# Mutating an antibody Fv against a Clostridium carrier domain-containing protein

The target is a carrier domain-containing protein from an unclassified Clostridium: MEKDAKGKVMETTQDKVVKMIMEAMDSEISENEIREDTNLFEDLEIDSVTILDIVSRVEEEWEISLTDYPELLDEMETVSTFVAFLEKISGGE

The starting Fv, with heavy (HC) and light (LC) chains each numbered sequentially: VH: QVQLVQSGAEVKKPGSSVKVSCKASGGRFELSLISWVRQAPGQGLEWMGSIILIIGFTNYAQKFQGRVTITADESTSTAYMELSSLRSEDTAVYYCARYIPPDTAHWGQGTLVTVSS VL: DIQMTQSPSSVSASVGDRVTITCRASQGVSKLFNWYQQKPGKAPKLLIYATDQLVSGVPSRFSGSGSGTDFTLTISSLQPEDFATYYCQQLSYYLTFGQGTKVEIK

All structures here are predicted, and the binding outcomes are computed from them rather than measured.

## Round 1

Q: HC L31W and HC L33I both alter CDR-H1 of the starting design, our first reference. Its position on the target is uncertain, so neither leucine has known contacts. Is the pair expected to be affinity-enhancing or affinity-reducing?

A: Expected to be reducing, so both are dropped. The variant has no reliable placement either, which leaves the loss unexplained.

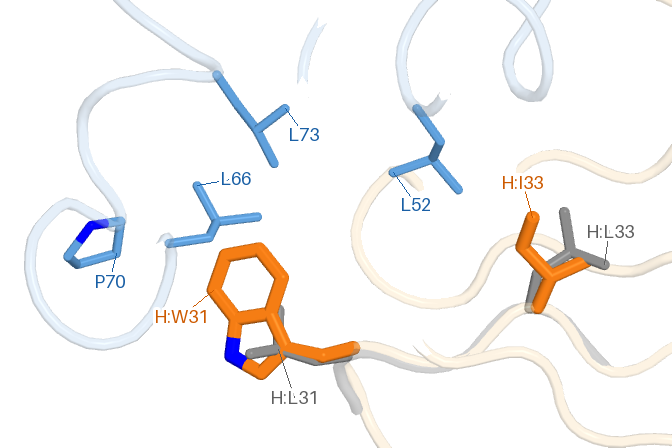
HC L31W and L33I near target L52, L66, P70 and L73, with the old binder laid onto the new pose (old side chains gray, new ones orange, target residues blue). Throughout, dashed lines are the polar contacts of just the one model drawn; the description keeps to bonds found in a majority of the models.

## Round 2

Q: LC S92N puts an amide in place of a CDR-L3 serine whose contacts are unknown. Would you expect it to destabilise the complex?

A: No, complex stability likely stays the same. This modest polar swap leaves the pose unresolved, and the reference stands.

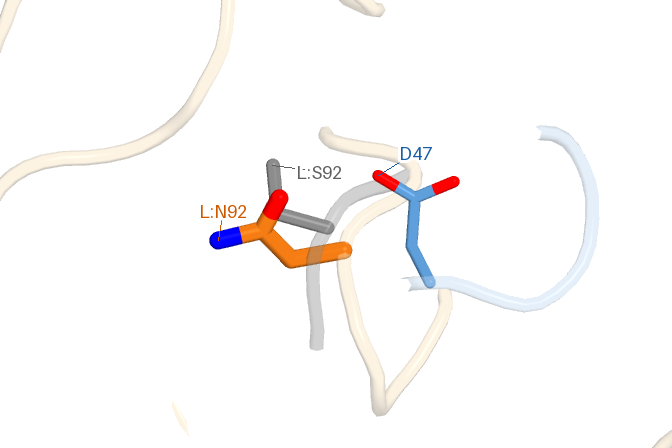
LC S92N near target D47, with the old binder laid onto the new pose.

## Round 3

Q: LC V29I adds one carbon to a CDR-L1 valine, also without assignable contacts. Does it weaken or strengthen the binder's grip?

A: Neither, the predicted grip is essentially unchanged. The binder still finds no definite position, and the valine stays.

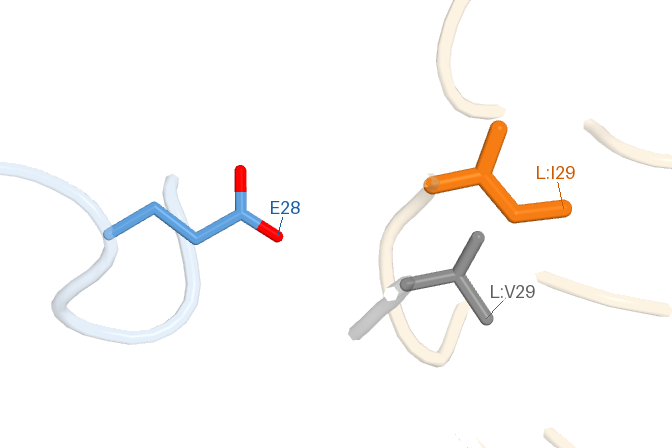
LC V29I near target E28.

## Round 4

Q: HC L33Y and HC P101Y bring tyrosines into CDR-H1 and CDR-H3, where neither old residue has an established partner. What's the likely effect?

A: Likely a loss in binding, and both are discarded. Two large rings may be hard to accommodate, but without a trustworthy pose neither can be singled out.

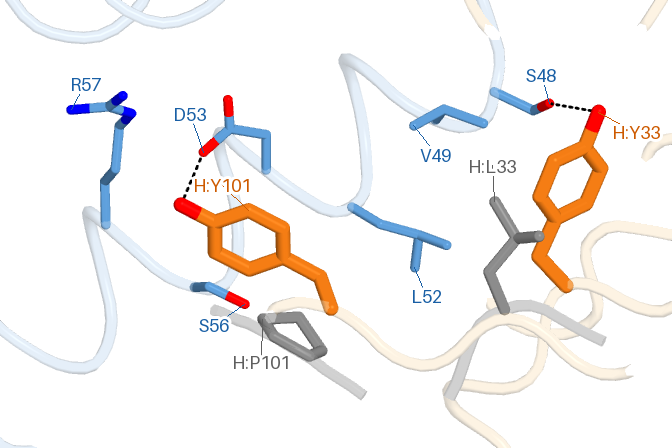
HC L33Y and P101Y with target S48, V49, L52, D53, S56 and R57.

## Round 5

Q: HC I55F lies in CDR-H2 and LC Q53N in CDR-L2, and the old contacts of both are unknown. Is this variant expected to keep, gain or lose binding?

A: Likely to gain binding, and both mutations enter the reference. The binder now has a credible pose, with HC F55 resting against target I51, L72 and L73. A nonpolar ring suits that cluster of aliphatic side chains. LC N53 makes no consistent contact, so the phenylalanine is the more plausible cause, although it is not tested alone.

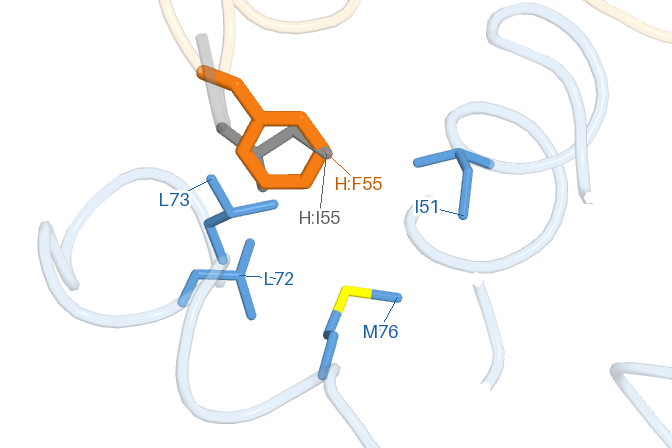
HC I55F with target I51, L72, L73 and M76.

## Round 6

Q: HC F55Y adds a hydroxyl to the ring lying against target I51, L72 and L73. LC Y93F removes one from a CDR-L3 residue with no regular target contact. Does the variant gain or lose affinity?

A: It is predicted to lose affinity, so neither mutation is kept. The pose becomes uncertain again. A hydroxyl may be costly to bury among nonpolar residues, but the LC change could also contribute.

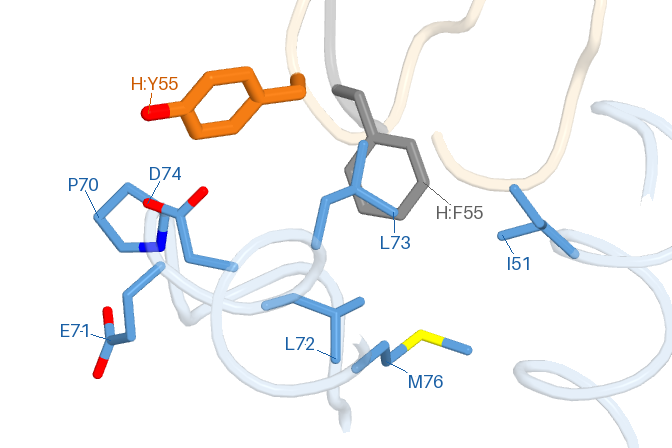
HC F55Y with nearby target residues, including I51, L72, L73 and M76.

## Round 7

Q: HC S32, in CDR-H1, only grazes target L52. Is HC S32H expected to be affinity-enhancing or affinity-reducing?

A: Expected to be strongly reducing, and the serine stays. The binder can no longer be placed reliably. One reading is that the ring needs more room than this position offers.

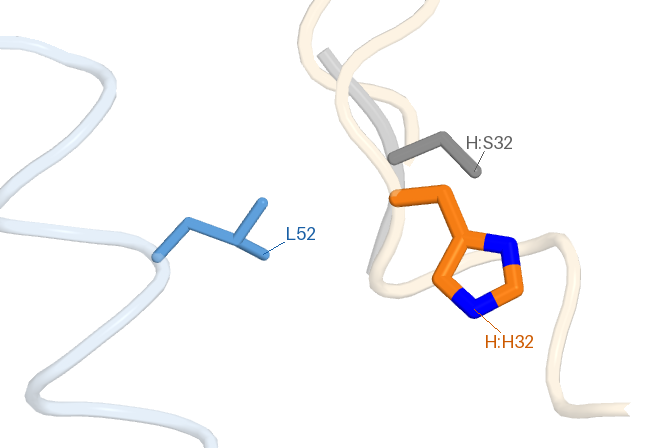
HC S32H near target L52.

## Round 8

Q: HC S32F gives the same serine, with its light touch on target L52, a wholly nonpolar ring. Would you expect it to destabilise the complex?

A: Yes, the complex is likely destabilised by a wide margin, and the mutation is dropped. The pose is again lost. Since polar and nonpolar rings both fare badly, size is the likelier problem, perhaps through distortion of CDR-H1.

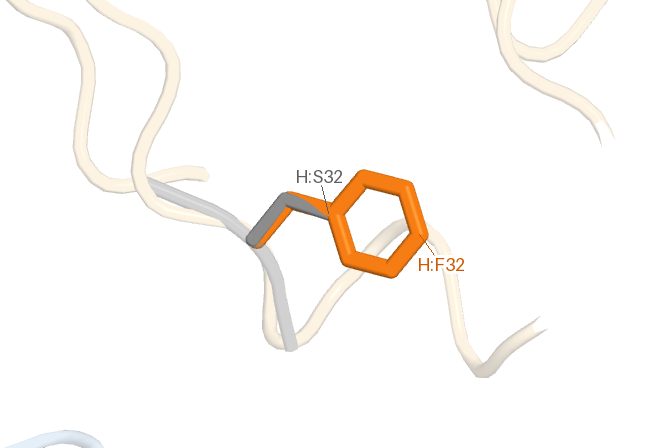
HC S32F laid onto the earlier design's pose, with no target residue close enough to be drawn.

## Round 9

Q: HC P102, in CDR-H3, just brushes target D53. Does HC P102R weaken or strengthen the grip?

A: It is predicted to strengthen it, and this variant becomes the reference. The arginine forms salt bridges with target D53 and E60, hydrogen-bonds to S56, and lies against D53 and R57. Pairing with two acids seemingly outweighs both the nearby positive charge of target R57 and the loss of packing between LC L91 and target V49.

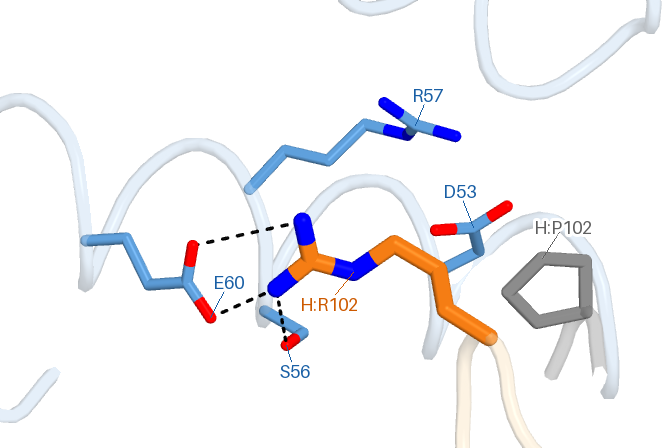
HC P102R with target D53, S56, R57 and E60.

## Round 10

Q: LC L91, in CDR-L3, now makes only marginal contact with target D47 and V49. What's the likely effect of LC L91F?

A: Likely no real change, so the leucine remains. The ring settles against target V49, as does HC Y99, and HC L31 reaches target V55. These extra contacts bring no evident benefit.

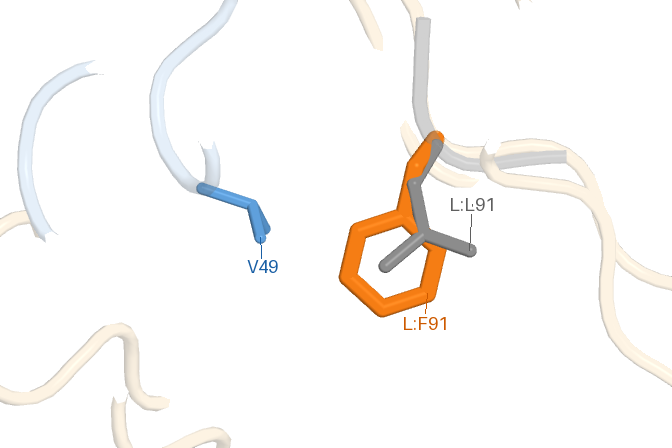
LC L91F beside target V49.

## Round 11

Q: LC L91N makes that same position, skimming target D47 and V49, polar. Is the variant expected to keep, gain or lose binding?

A: Likely to keep it, and the reference is unchanged. The asparagine skims the same two residues. HC Y99 gains contact with target V49 and LC L32 with target D47, while HC R102 loses its bonds to target D53 and S56. With leucine, phenylalanine and asparagine performing alike, LC position 91 appears peripheral.

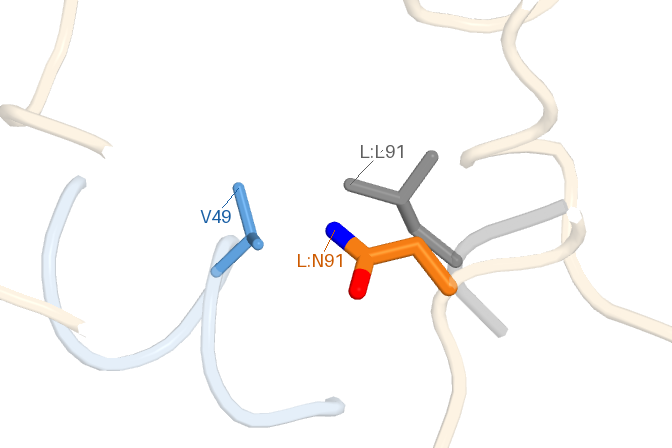
LC L91N beside target V49.

## Round 12

Q: HC F57, in CDR-H2, leans on target L73. Does the HC F57Y variant gain or lose affinity?

A: Neither; predicted affinity is about the same, and the phenylalanine is retained. The tyrosine holds no lasting contact with the target, suggesting that this ring's touch on target L73 contributes little.

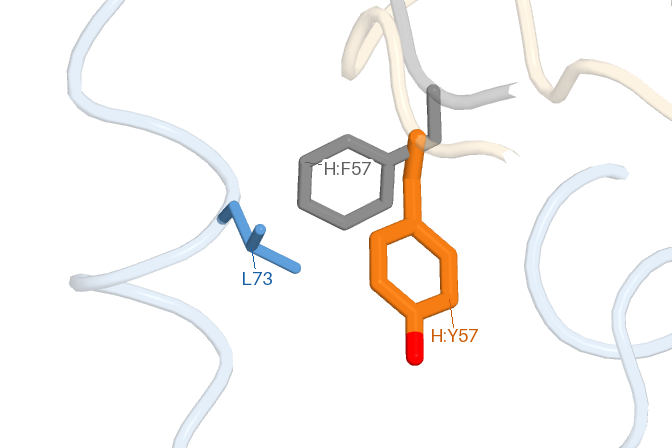
HC F57Y near target L73.

## Round 13

Q: HC I52, in CDR-H2, sits against target S48 and L52. Is HC I52L expected to be affinity-enhancing or affinity-reducing?

A: Expected to be enhancing, and it is carried forward. Leucine keeps both contacts and adds target I51. HC L31 also gains target L52 and V55, and HC F55 reaches target F41. The two side chains are isomers, so shape is the probable explanation: branching one carbon farther from the backbone may let the surfaces fit more closely.

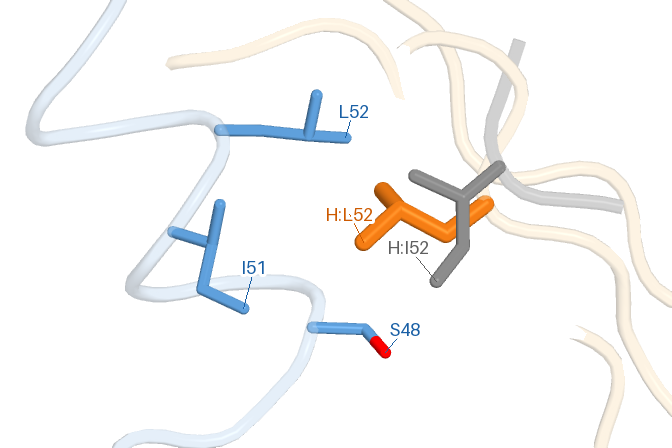
HC I52L with target S48, I51 and L52.

## Round 14

Q: HC F55 now touches target F41, I51, L72 and L73. Would you expect HC F55H to destabilise the complex?

A: Yes, the complex is likely destabilised, so phenylalanine stays. Histidine holds only target L73, while neighbouring HC I54 shifts from target T67 and L72 to L52 and L73. A smaller, more polar ring probably covers this hydrophobic patch less well.

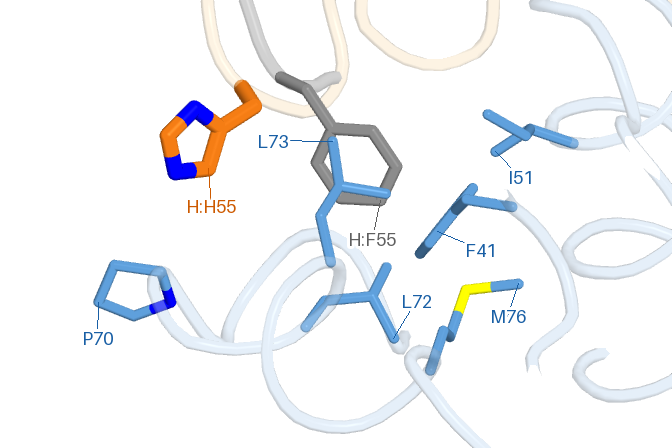
HC F55H with nearby target residues, including F41, I51, L72 and L73.

## Round 15

Q: HC I100E changes a CDR-H3 residue with no consistent target contact. LC L32K changes a CDR-L1 leucine resting on target V49. Does the pair weaken or strengthen the grip?

A: It is predicted to strengthen it, and both join the reference. The lysine forms salt bridges with target D26 and D53, hydrogen-bonds to the backbone of A24, and lies along D26, V49 and T50. Its hydrocarbon stem can preserve nonpolar contact while its charged tip reaches the acids. HC Y99 loses target V49, and HC E100 makes no regular contact. The lysine is the likelier source of the gain, though the two are never separated.

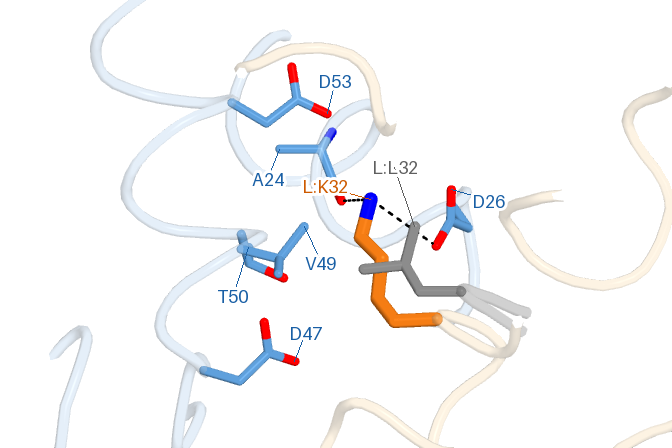
LC L32K with target A24, D26, D47, V49, T50 and D53.

## Round 16

Q: HC L52 nestles against target S48, I51 and L52. What's the likely effect of HC L52Y?

A: Likely a large loss in binding, so leucine is kept. Tyrosine touches only target S48. HC L31 trades target L52 for T67, HC L33 leaves target S48, and HC F57 leaves target L73. The ring seems too bulky for a spot sensitive even to aliphatic branching, and it may push neighbouring residues off the target.

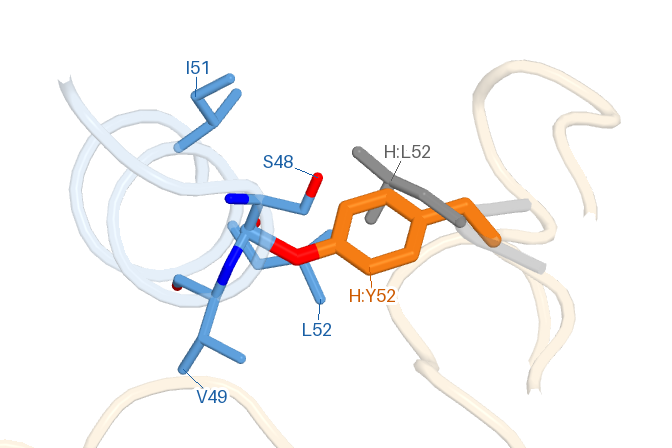
HC L52Y with target S48, V49, I51 and L52.

## Round 17

Q: HC F55Y returns, this time with HC P101H in CDR-H3. The phenylalanine contacts target I51, L72 and L73, and the proline contacts target L52 and S56. Is the variant expected to keep, gain or lose binding?

A: Likely to lose a great deal of binding, and neither mutation is adopted. Tyrosine touches target F41, I51 and L73 and hydrogen-bonds to the L73 backbone, but lets go of L72. Histidine retains only target S56. HC L31 also loses target L52 and V55, and HC R28 loses its hydrogen bond to target T67. One new hydrogen bond apparently cannot offset so much disruption, though the blame cannot be divided between the mutations.

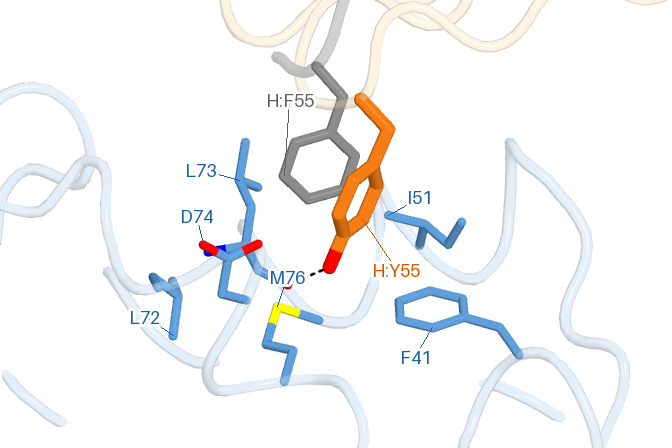
HC F55Y with nearby target residues, including F41, I51, L72 and L73.

## What this target wants

The best design is the reference from round 15, predicted to bind far better than the start and with a confidently modelled interface. It carries HC I52L, I55F, I100E and P102R, plus LC L32K and Q53N.

Its sequence: VH: QVQLVQSGAEVKKPGSSVKVSCKASGGRFELSLISWVRQAPGQGLEWMGSILLIFGFTNYAQKFQGRVTITADESTSTAYMELSSLRSEDTAVYYCARYEPRDTAHWGQGTLVTVSS VL: DIQMTQSPSSVSASVGDRVTITCRASQGVSKKFNWYQQKPGKAPKLLIYATDNLVSGVPSRFSGSGSGTDFTLTISSLQPEDFATYYCQQLSYYLTFGQGTKVEIK

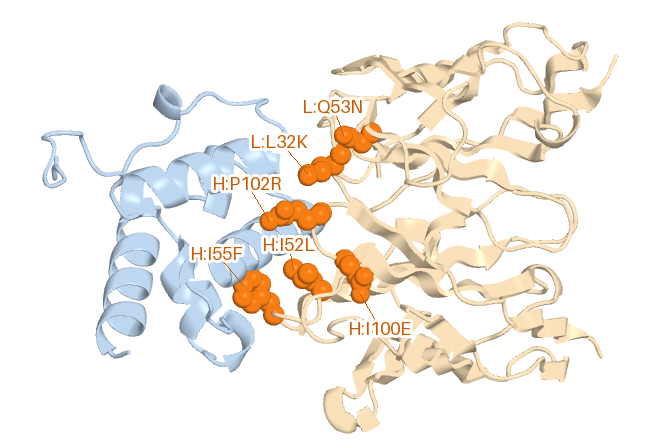
The whole final complex, with the target pale blue, the binder pale orange and side chains that differ from the start as orange spheres.

The predictions favor close nonpolar packing over target I51, L52, V55, L72 and L73. Leucine does best of the residues tried at HC 52, and phenylalanine at HC 55. HC L31, I54 and P101 cover more of this surface, while HC L33 rests on target S48.

They also favor long, positive side chains facing the target's acids. HC R102 pairs with target D53 and E60, and LC K32 with target D26 and D53. The unchanged HC R28 pairs with target E59 and hydrogen-bonds to S65 and T67, and LC K31 contacts target D26 and E28.

The swaps tried at HC 57 and at LC 29, 91 and 92 make little predicted difference, though LC 29 and 92 are tested only while the pose is uncertain. The predictions disfavor rings in place of the small HC S32, tyrosine at HC 52 and histidine at HC 55. Tyrosine at HC 55 and the substitutions tried at HC 31, 33 and 101 also appear only in variants predicted to bind worse, but always alongside a second mutation, so those warnings are less certain.